# Reshaping a minibinder for a Hoeflea protein

The target is a putative transcriptional regulator from an unclassified Hoeflea, or possibly one domain of it.

Target sequence: MMKMNSAVKVFSVLAHEGRVQLLQTLVQAGDKGSSVSALADAIGQNLKTVSAQLLLMADAELVIARREGKQMIYCAQYETLGALFSFIMHDCCGGNEDLRRTVQRVCKC

Starting minibinder: GLFEAFEEVIELLEEVEEEAKKQKGEGEKLFSILSLFRNIFKMAKKRKYSKKRRKKYIKFLKAFKDFLKALKKFIKKQN

Every structure and binding outcome here is computed rather than measured.

## Binder helices 2 and 3

In the starting design, L36 on helix 2 packs against target L99 and V103, while K56 and K73 on helix 3 touch target M4 and E17. Does L36M+K56E+K73H improve binding?

Yes, the predicted gain is large, and this design becomes the incumbent, the one to build on and beat. M36 meets target F85 instead, E56 keeps M4, and H73 only grazes E17. Binder I33 loses target V106, and binder F67 loses V20. Flexible methionine may suit the aromatic F85, but these contacts hardly explain so big a gain.

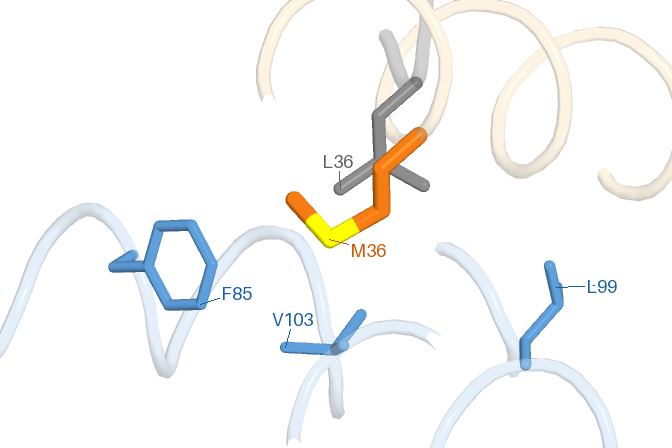
L36M near target F85, L99 and V103, with the old side chain gray, the new one orange and target residues blue. Here and below, any dashes link polar atoms that lie close in one sampled model; the description keeps to bonds found in a majority of the models.

Binder R53 forms a salt bridge with target D91. F60 lies against target M4, A7, V8, F11 and F87, and F67 against F11 and L14. What happens with R53E+F60L+F67T?

Predicted binding deteriorates sharply, and no reliable complex emerges. Glutamate could repel D91, while the smaller replacements for the rings probably leave hydrophobic surface uncovered.

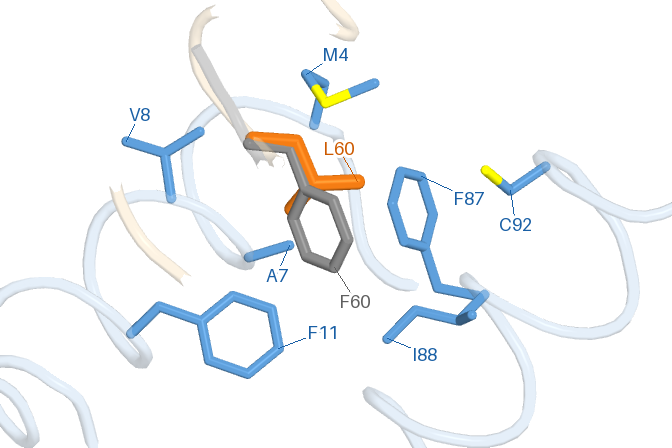
F60L beside target M4, A7, V8, F11 and F87.

Binder A70 sits against target A15 and H16, D66 brushes A15, and N39 has no lasting partner. What is the verdict on N39E+D66M+A70M?

Strongly detrimental, by prediction, with the binder's placement uncertain. Alanine fits where surfaces approach closely, so methionine may be too long at 70.

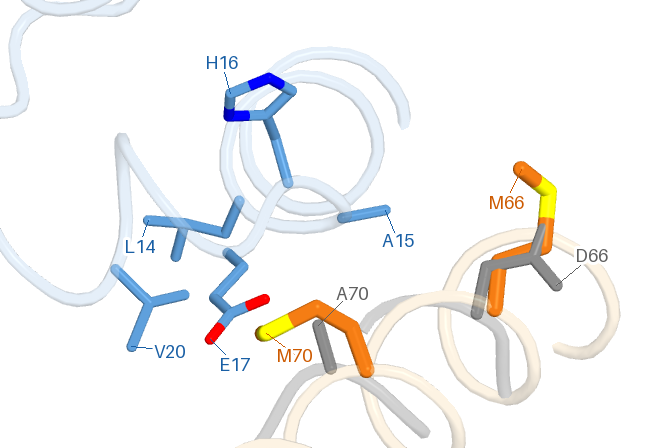
A70M and D66M near target A15 and H16.

Binder F41 touches target C92, F67 covers F11 and L14, and A70 meets A15 and H16. Does F41I+F67W+A70K favour or disfavour binding?

The prediction disfavours it heavily and offers no dependable arrangement. Both helix 3 substitutions add bulk, which may crowd the target's surface.

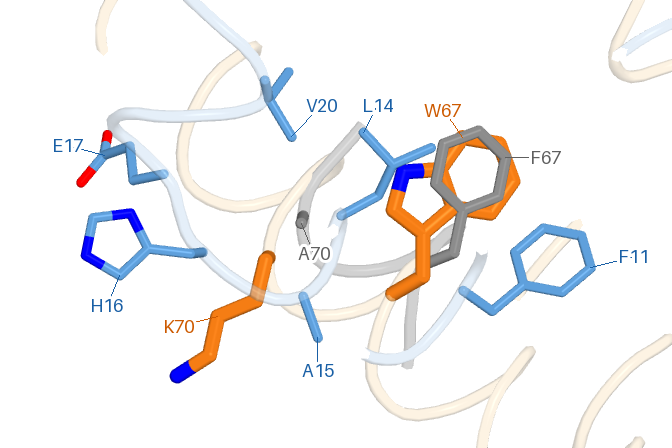
F67W and A70K facing target F11, L14, A15 and H16.

Binder A44 skims target C92, K59 rests on V8, and F60 fills the patch around F11. Is A44I+K59H+F60W a stronger binder than the incumbent, or a weaker one?

A far weaker one, as modelled, with no trustworthy fit. Tryptophan preserves aromatic character but may be too broad for the space F60 occupies.

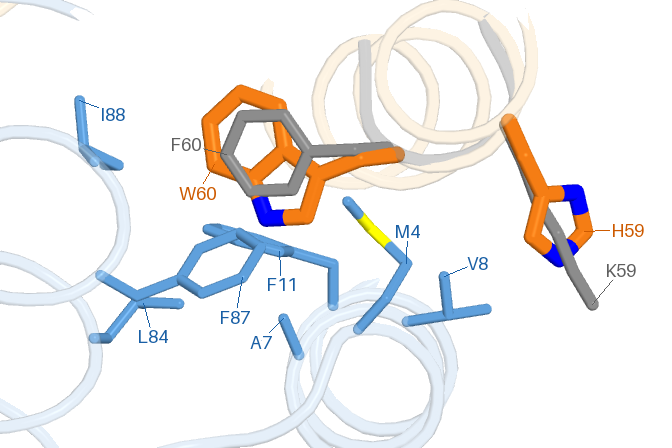
F60W and K59H near target V8, F11 and F87.

## Around target D91 and E17

Binder M36 contacts target F85 and R53 pairs with D91. Y57 touches target M4 and hydrogen-bonds to D91, including its backbone. How does M36L+R53Q+Y57I change affinity?

Predicted affinity falls steeply. L36 and Q53 find no stable partners, and I57 settles against target C93. Binder F41 gains C93 and F67 regains V20, while F60 loses V8. Giving up the R53 salt bridge and the M36 packing could account for the drop.

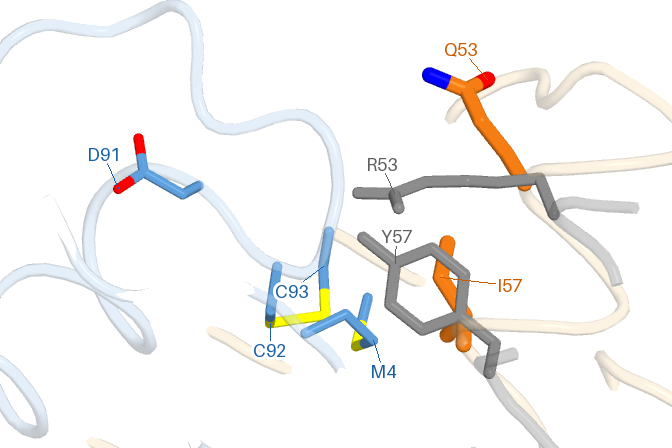
Y57I and R53Q near target M4, D91, C92 and C93.

In the incumbent, R53 pairs with target D91, E56 touches M4, and H73 grazes E17. Is R53Y+E56R+H73K an improvement?

No, it is a large predicted regression, without a credible complex. Tyrosine cannot form a salt bridge, and the loss of R53 is shared with earlier designs that fare badly.

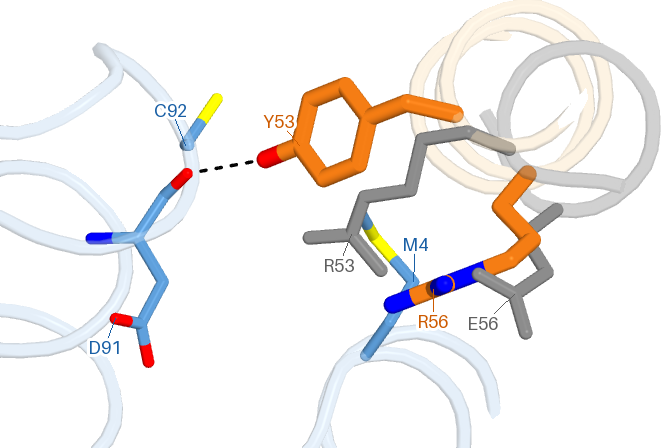
R53Y and E56R near target M4 and D91.

Binder F74 spans target V20, Q21 and Q24, K77 forms a salt bridge with E17, and F41 touches C92. What happens to binding with F41E+F74M+K77R?

It is expected to deteriorate badly, and the binding mode is unresolved. Arginine keeps the positive charge, so likelier causes are losing the flat F74 ring or putting an acid at hydrophobic position 41.

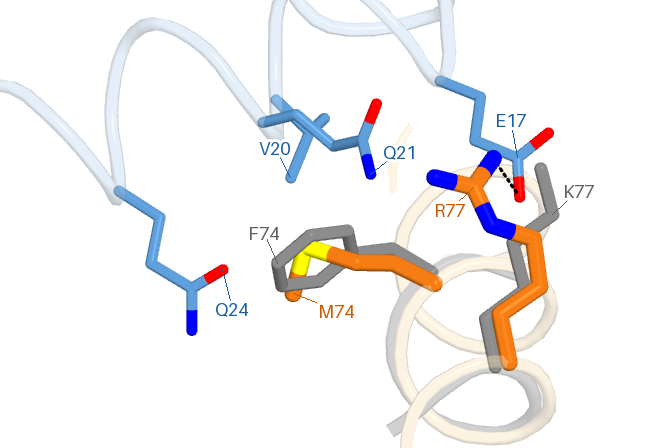
F74M and K77R facing target E17, V20, Q21 and Q24.

## The surfaces at target F11 and C92

Binder R47, in a loop, lightly touches target C92, C93 and G94. F64 and F67 both contact target F11, and F67 also reaches L14. What is the verdict on R47S+F64W+F67Y?

Very detrimental in the model, which cannot place the binder with confidence. Two enlarged rings may overcrowd F11, and tyrosine brings a hydroxyl to a nonpolar patch.

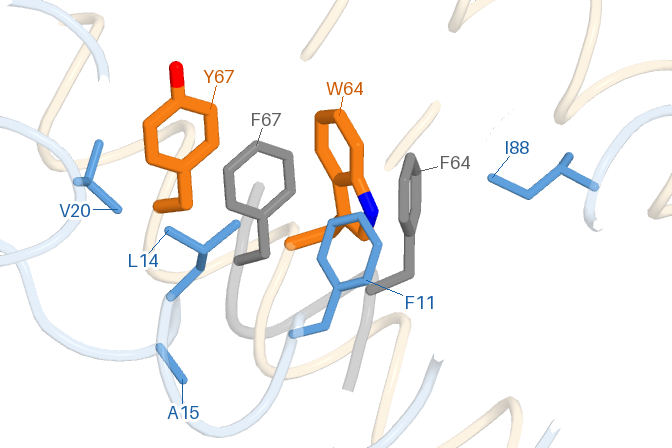
F67Y and F64W near target F11 and L14.

Binder I40 packs against target I88, M89 and C92, Y57 engages M4 and D91, and A63 meets V8. Does I40V+Y57F+A63M help or hinder binding?

It hinders predicted binding greatly, leaving no convincing complex. Valine shortens the reach of position 40, phenylalanine lacks tyrosine's hydroxyl, and methionine may crowd V8. Their effects cannot be separated.

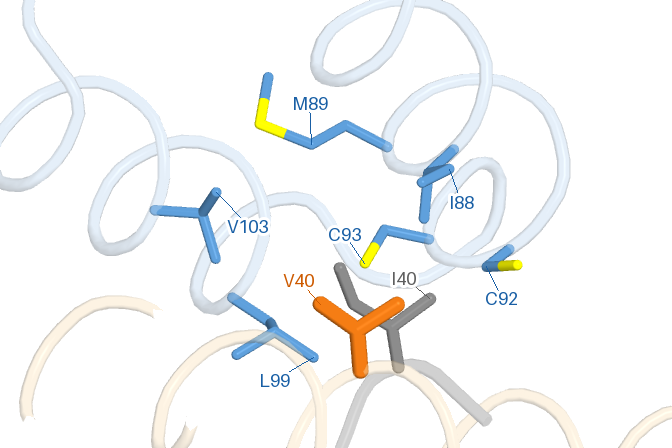
I40V beside target I88, M89 and C92.

Binder F41 lies on target C92, K59 on V8, and F67 on F11 and L14. Does F41Y+K59R+F67M bind more strongly or more weakly?

Much more weakly, according to the prediction, and its orientation is uncertain. Position 67 may need phenylalanine's particular shape, though these fairly conservative changes offer no obvious explanation.

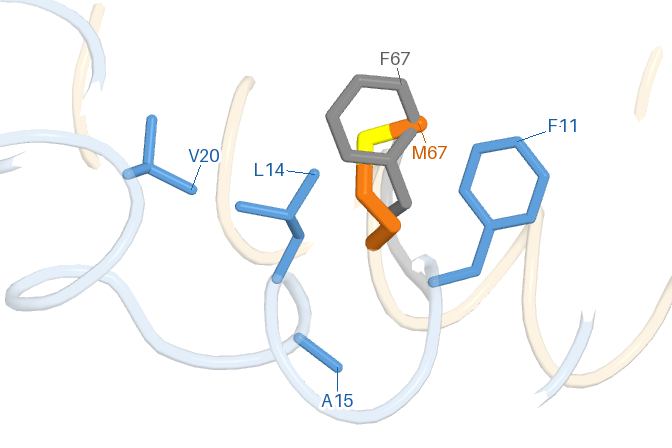
F67M facing target F11, L14, A15 and V20.

## Helix 2 and target residues 85 to 93

Binder F37 contacts target F85 and I88, F64 touches F11, and H73 grazes E17. How does F37I+F64L+H73K change affinity?

It raises predicted affinity, and this design is the new incumbent. I37 keeps F85, L64 keeps F11, and K73 packs against E17. Binder R47 gains a hydrogen bond to the backbone of target D91. Smaller hydrophobic side chains may let the helices seat better, and lysine complements the acidic E17, but no substitution can be credited alone.

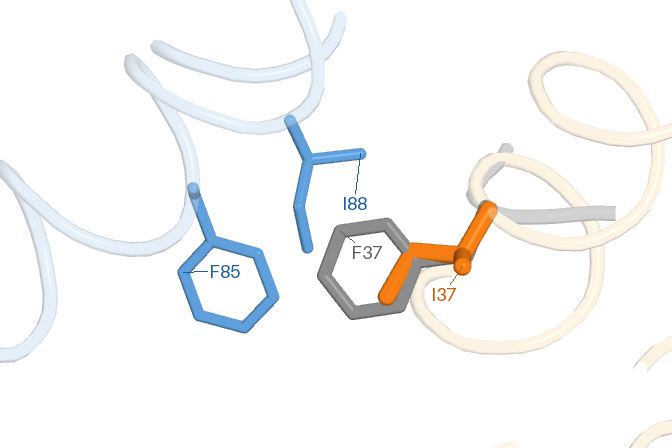
F37I beside target F85 and I88.

Binder I40 now touches target I88, M89, C92, C93 and L99, while Y57 still engages M4 and D91. The binder's own E17, on helix 1, has no consistent contact. Does E17M+I40R+Y57M improve binding?

Yes, the prediction improves, and this design takes over as incumbent. R40 hydrogen-bonds to the backbone of target I88 and M89 and lies along M89 and C93. M57 packs against C93, and M17 stays unengaged. Binder F41 shifts from C92 to C93, A44 gains C93, and M36 picks up F85 again, while R47 loses its backbone hydrogen bonds.

Arginine may cap the exposed carbonyls near the end of the target helix while its long stem preserves packing. The Y57 hydrogen bonds appear dispensable in this combination.

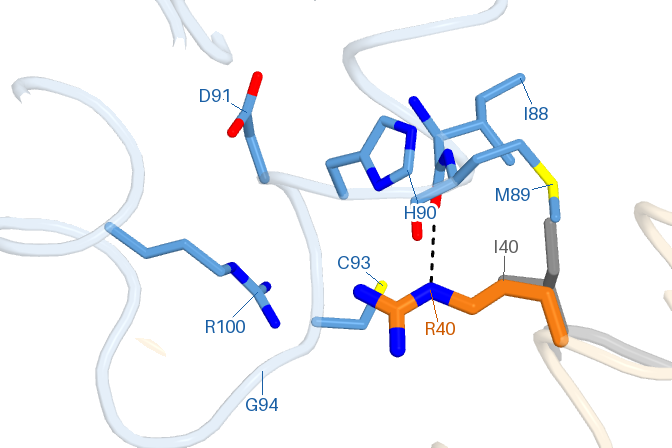
I40R near target I88, M89 and C93.

## Binder positions 60 and 40

In this incumbent, F60 contacts target M4, A7, F11, F87 and C92. A70 meets target A15 and H16, and K73 touches E17. What happens with F60N+A70V+K73L?

Computed binding drops sharply, with no secure placement. Small, polar asparagine is probably a poor filler for the hydrophobic pocket, and leucine removes the positive charge beside E17.

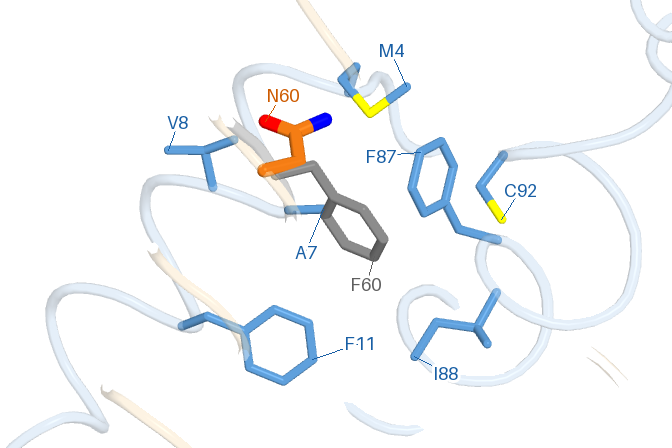
F60N overlaid on the incumbent's pose, near target A7, F11 and F87.

Binder I33 rests on target F85, A63 on V8, and F60 in the pocket by F11. What is the verdict on I33T+F60L+A63D?

Highly detrimental, as predicted, and no reliable complex forms. Leucine may underfill the pocket, while threonine and aspartate set polar groups against nonpolar partners.

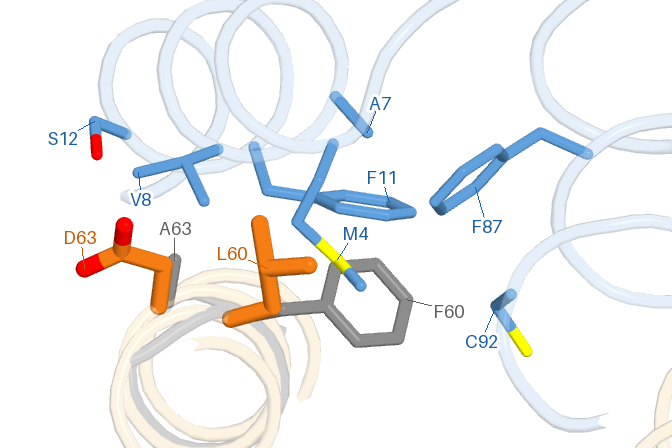
F60L and A63D overlaid on the incumbent's pose, near target V8, F11 and F87.

Binder R47 touches target G94, while F60 and L64 share F11. Does R47A+F60R+L64F favour binding?

It strongly disfavours modelled binding, leaving the fit in doubt. Earlier incumbents tolerate F64, so burying a charge at 60 is the more plausible problem.

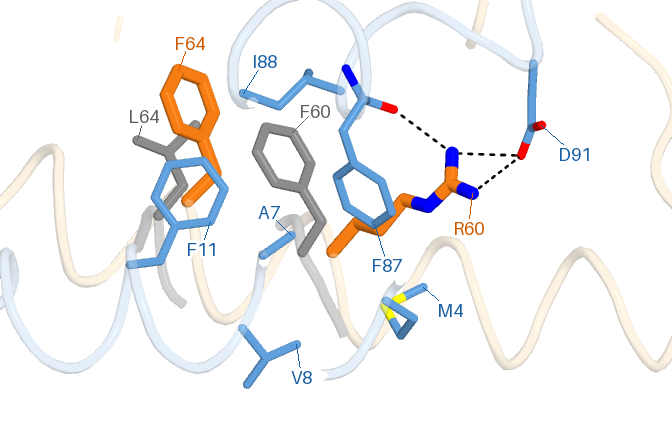
F60R and L64F near target F11 and F87.

Binder R40 bonds to the backbone of target I88 and M89, F67 covers F11, L14 and V20, and Q78 hydrogen-bonds to Q24. Is R40N+F67R+Q78Y stronger or weaker than the incumbent?

Far weaker in the prediction, with no well-defined complex. Asparagine is probably too short to replace arginine's bonds, and R67 brings charge to a hydrophobic surface.

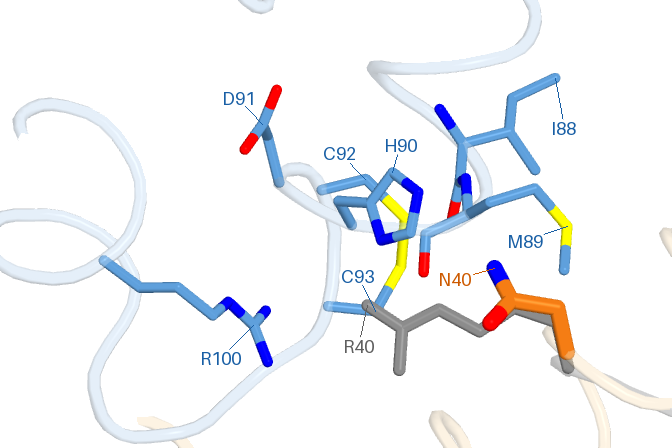
R40N overlaid on the incumbent's pose, near target I88, M89 and C93.

## The whole interface

The best design carries E17M+L36M+F37I+I40R+K56E+Y57M+F64L, with lysine restored at 73. Its interface is confidently modelled, and its predicted binding far exceeds that of the start.

Final sequence: GLFEAFEEVIELLEEVMEEAKKQKGEGEKLFSILSMIRNRFKMAKKRKYSKKRRKEMIKFLKALKDFLKALKKFIKKQN

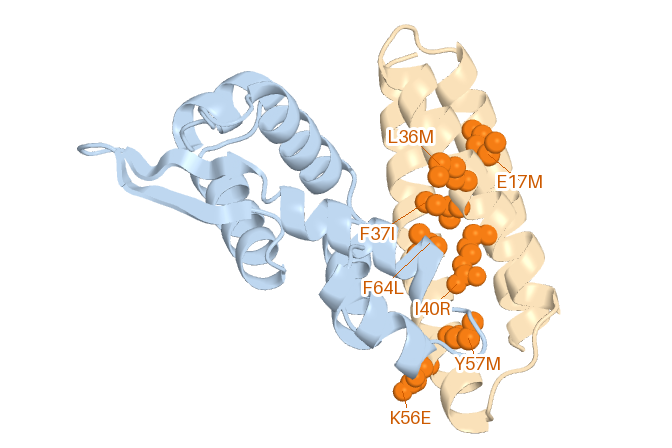
The final complex, with the target pale blue, the binder pale orange and side chains that differ from the start as orange spheres.

Substitutions come in groups, so preferences at single positions are inferences. On helix 3, the predictions favor phenylalanine at 60 and 67 over the hydrophobic surface around target F11, with leucine at 64 and small alanines at 63 and 70. Further along, they favor keeping F74 against target V20, Q21 and Q24, and lysines at 73 and 77 beside target E17.

On helix 2, they favor the aliphatic I33, M36 and I37 around target F85, and R40 reaching the backbone of target I88 and M89. Binder F41, A44 and M57 gather around target C93, while R53 ends up hydrogen-bonded to the backbone of D91 and C92.

The predictions argue against replacing F41, R53, F60 or F67, enlarging A63 or A70, and placing charged groups on the hydrophobic surface around target F11.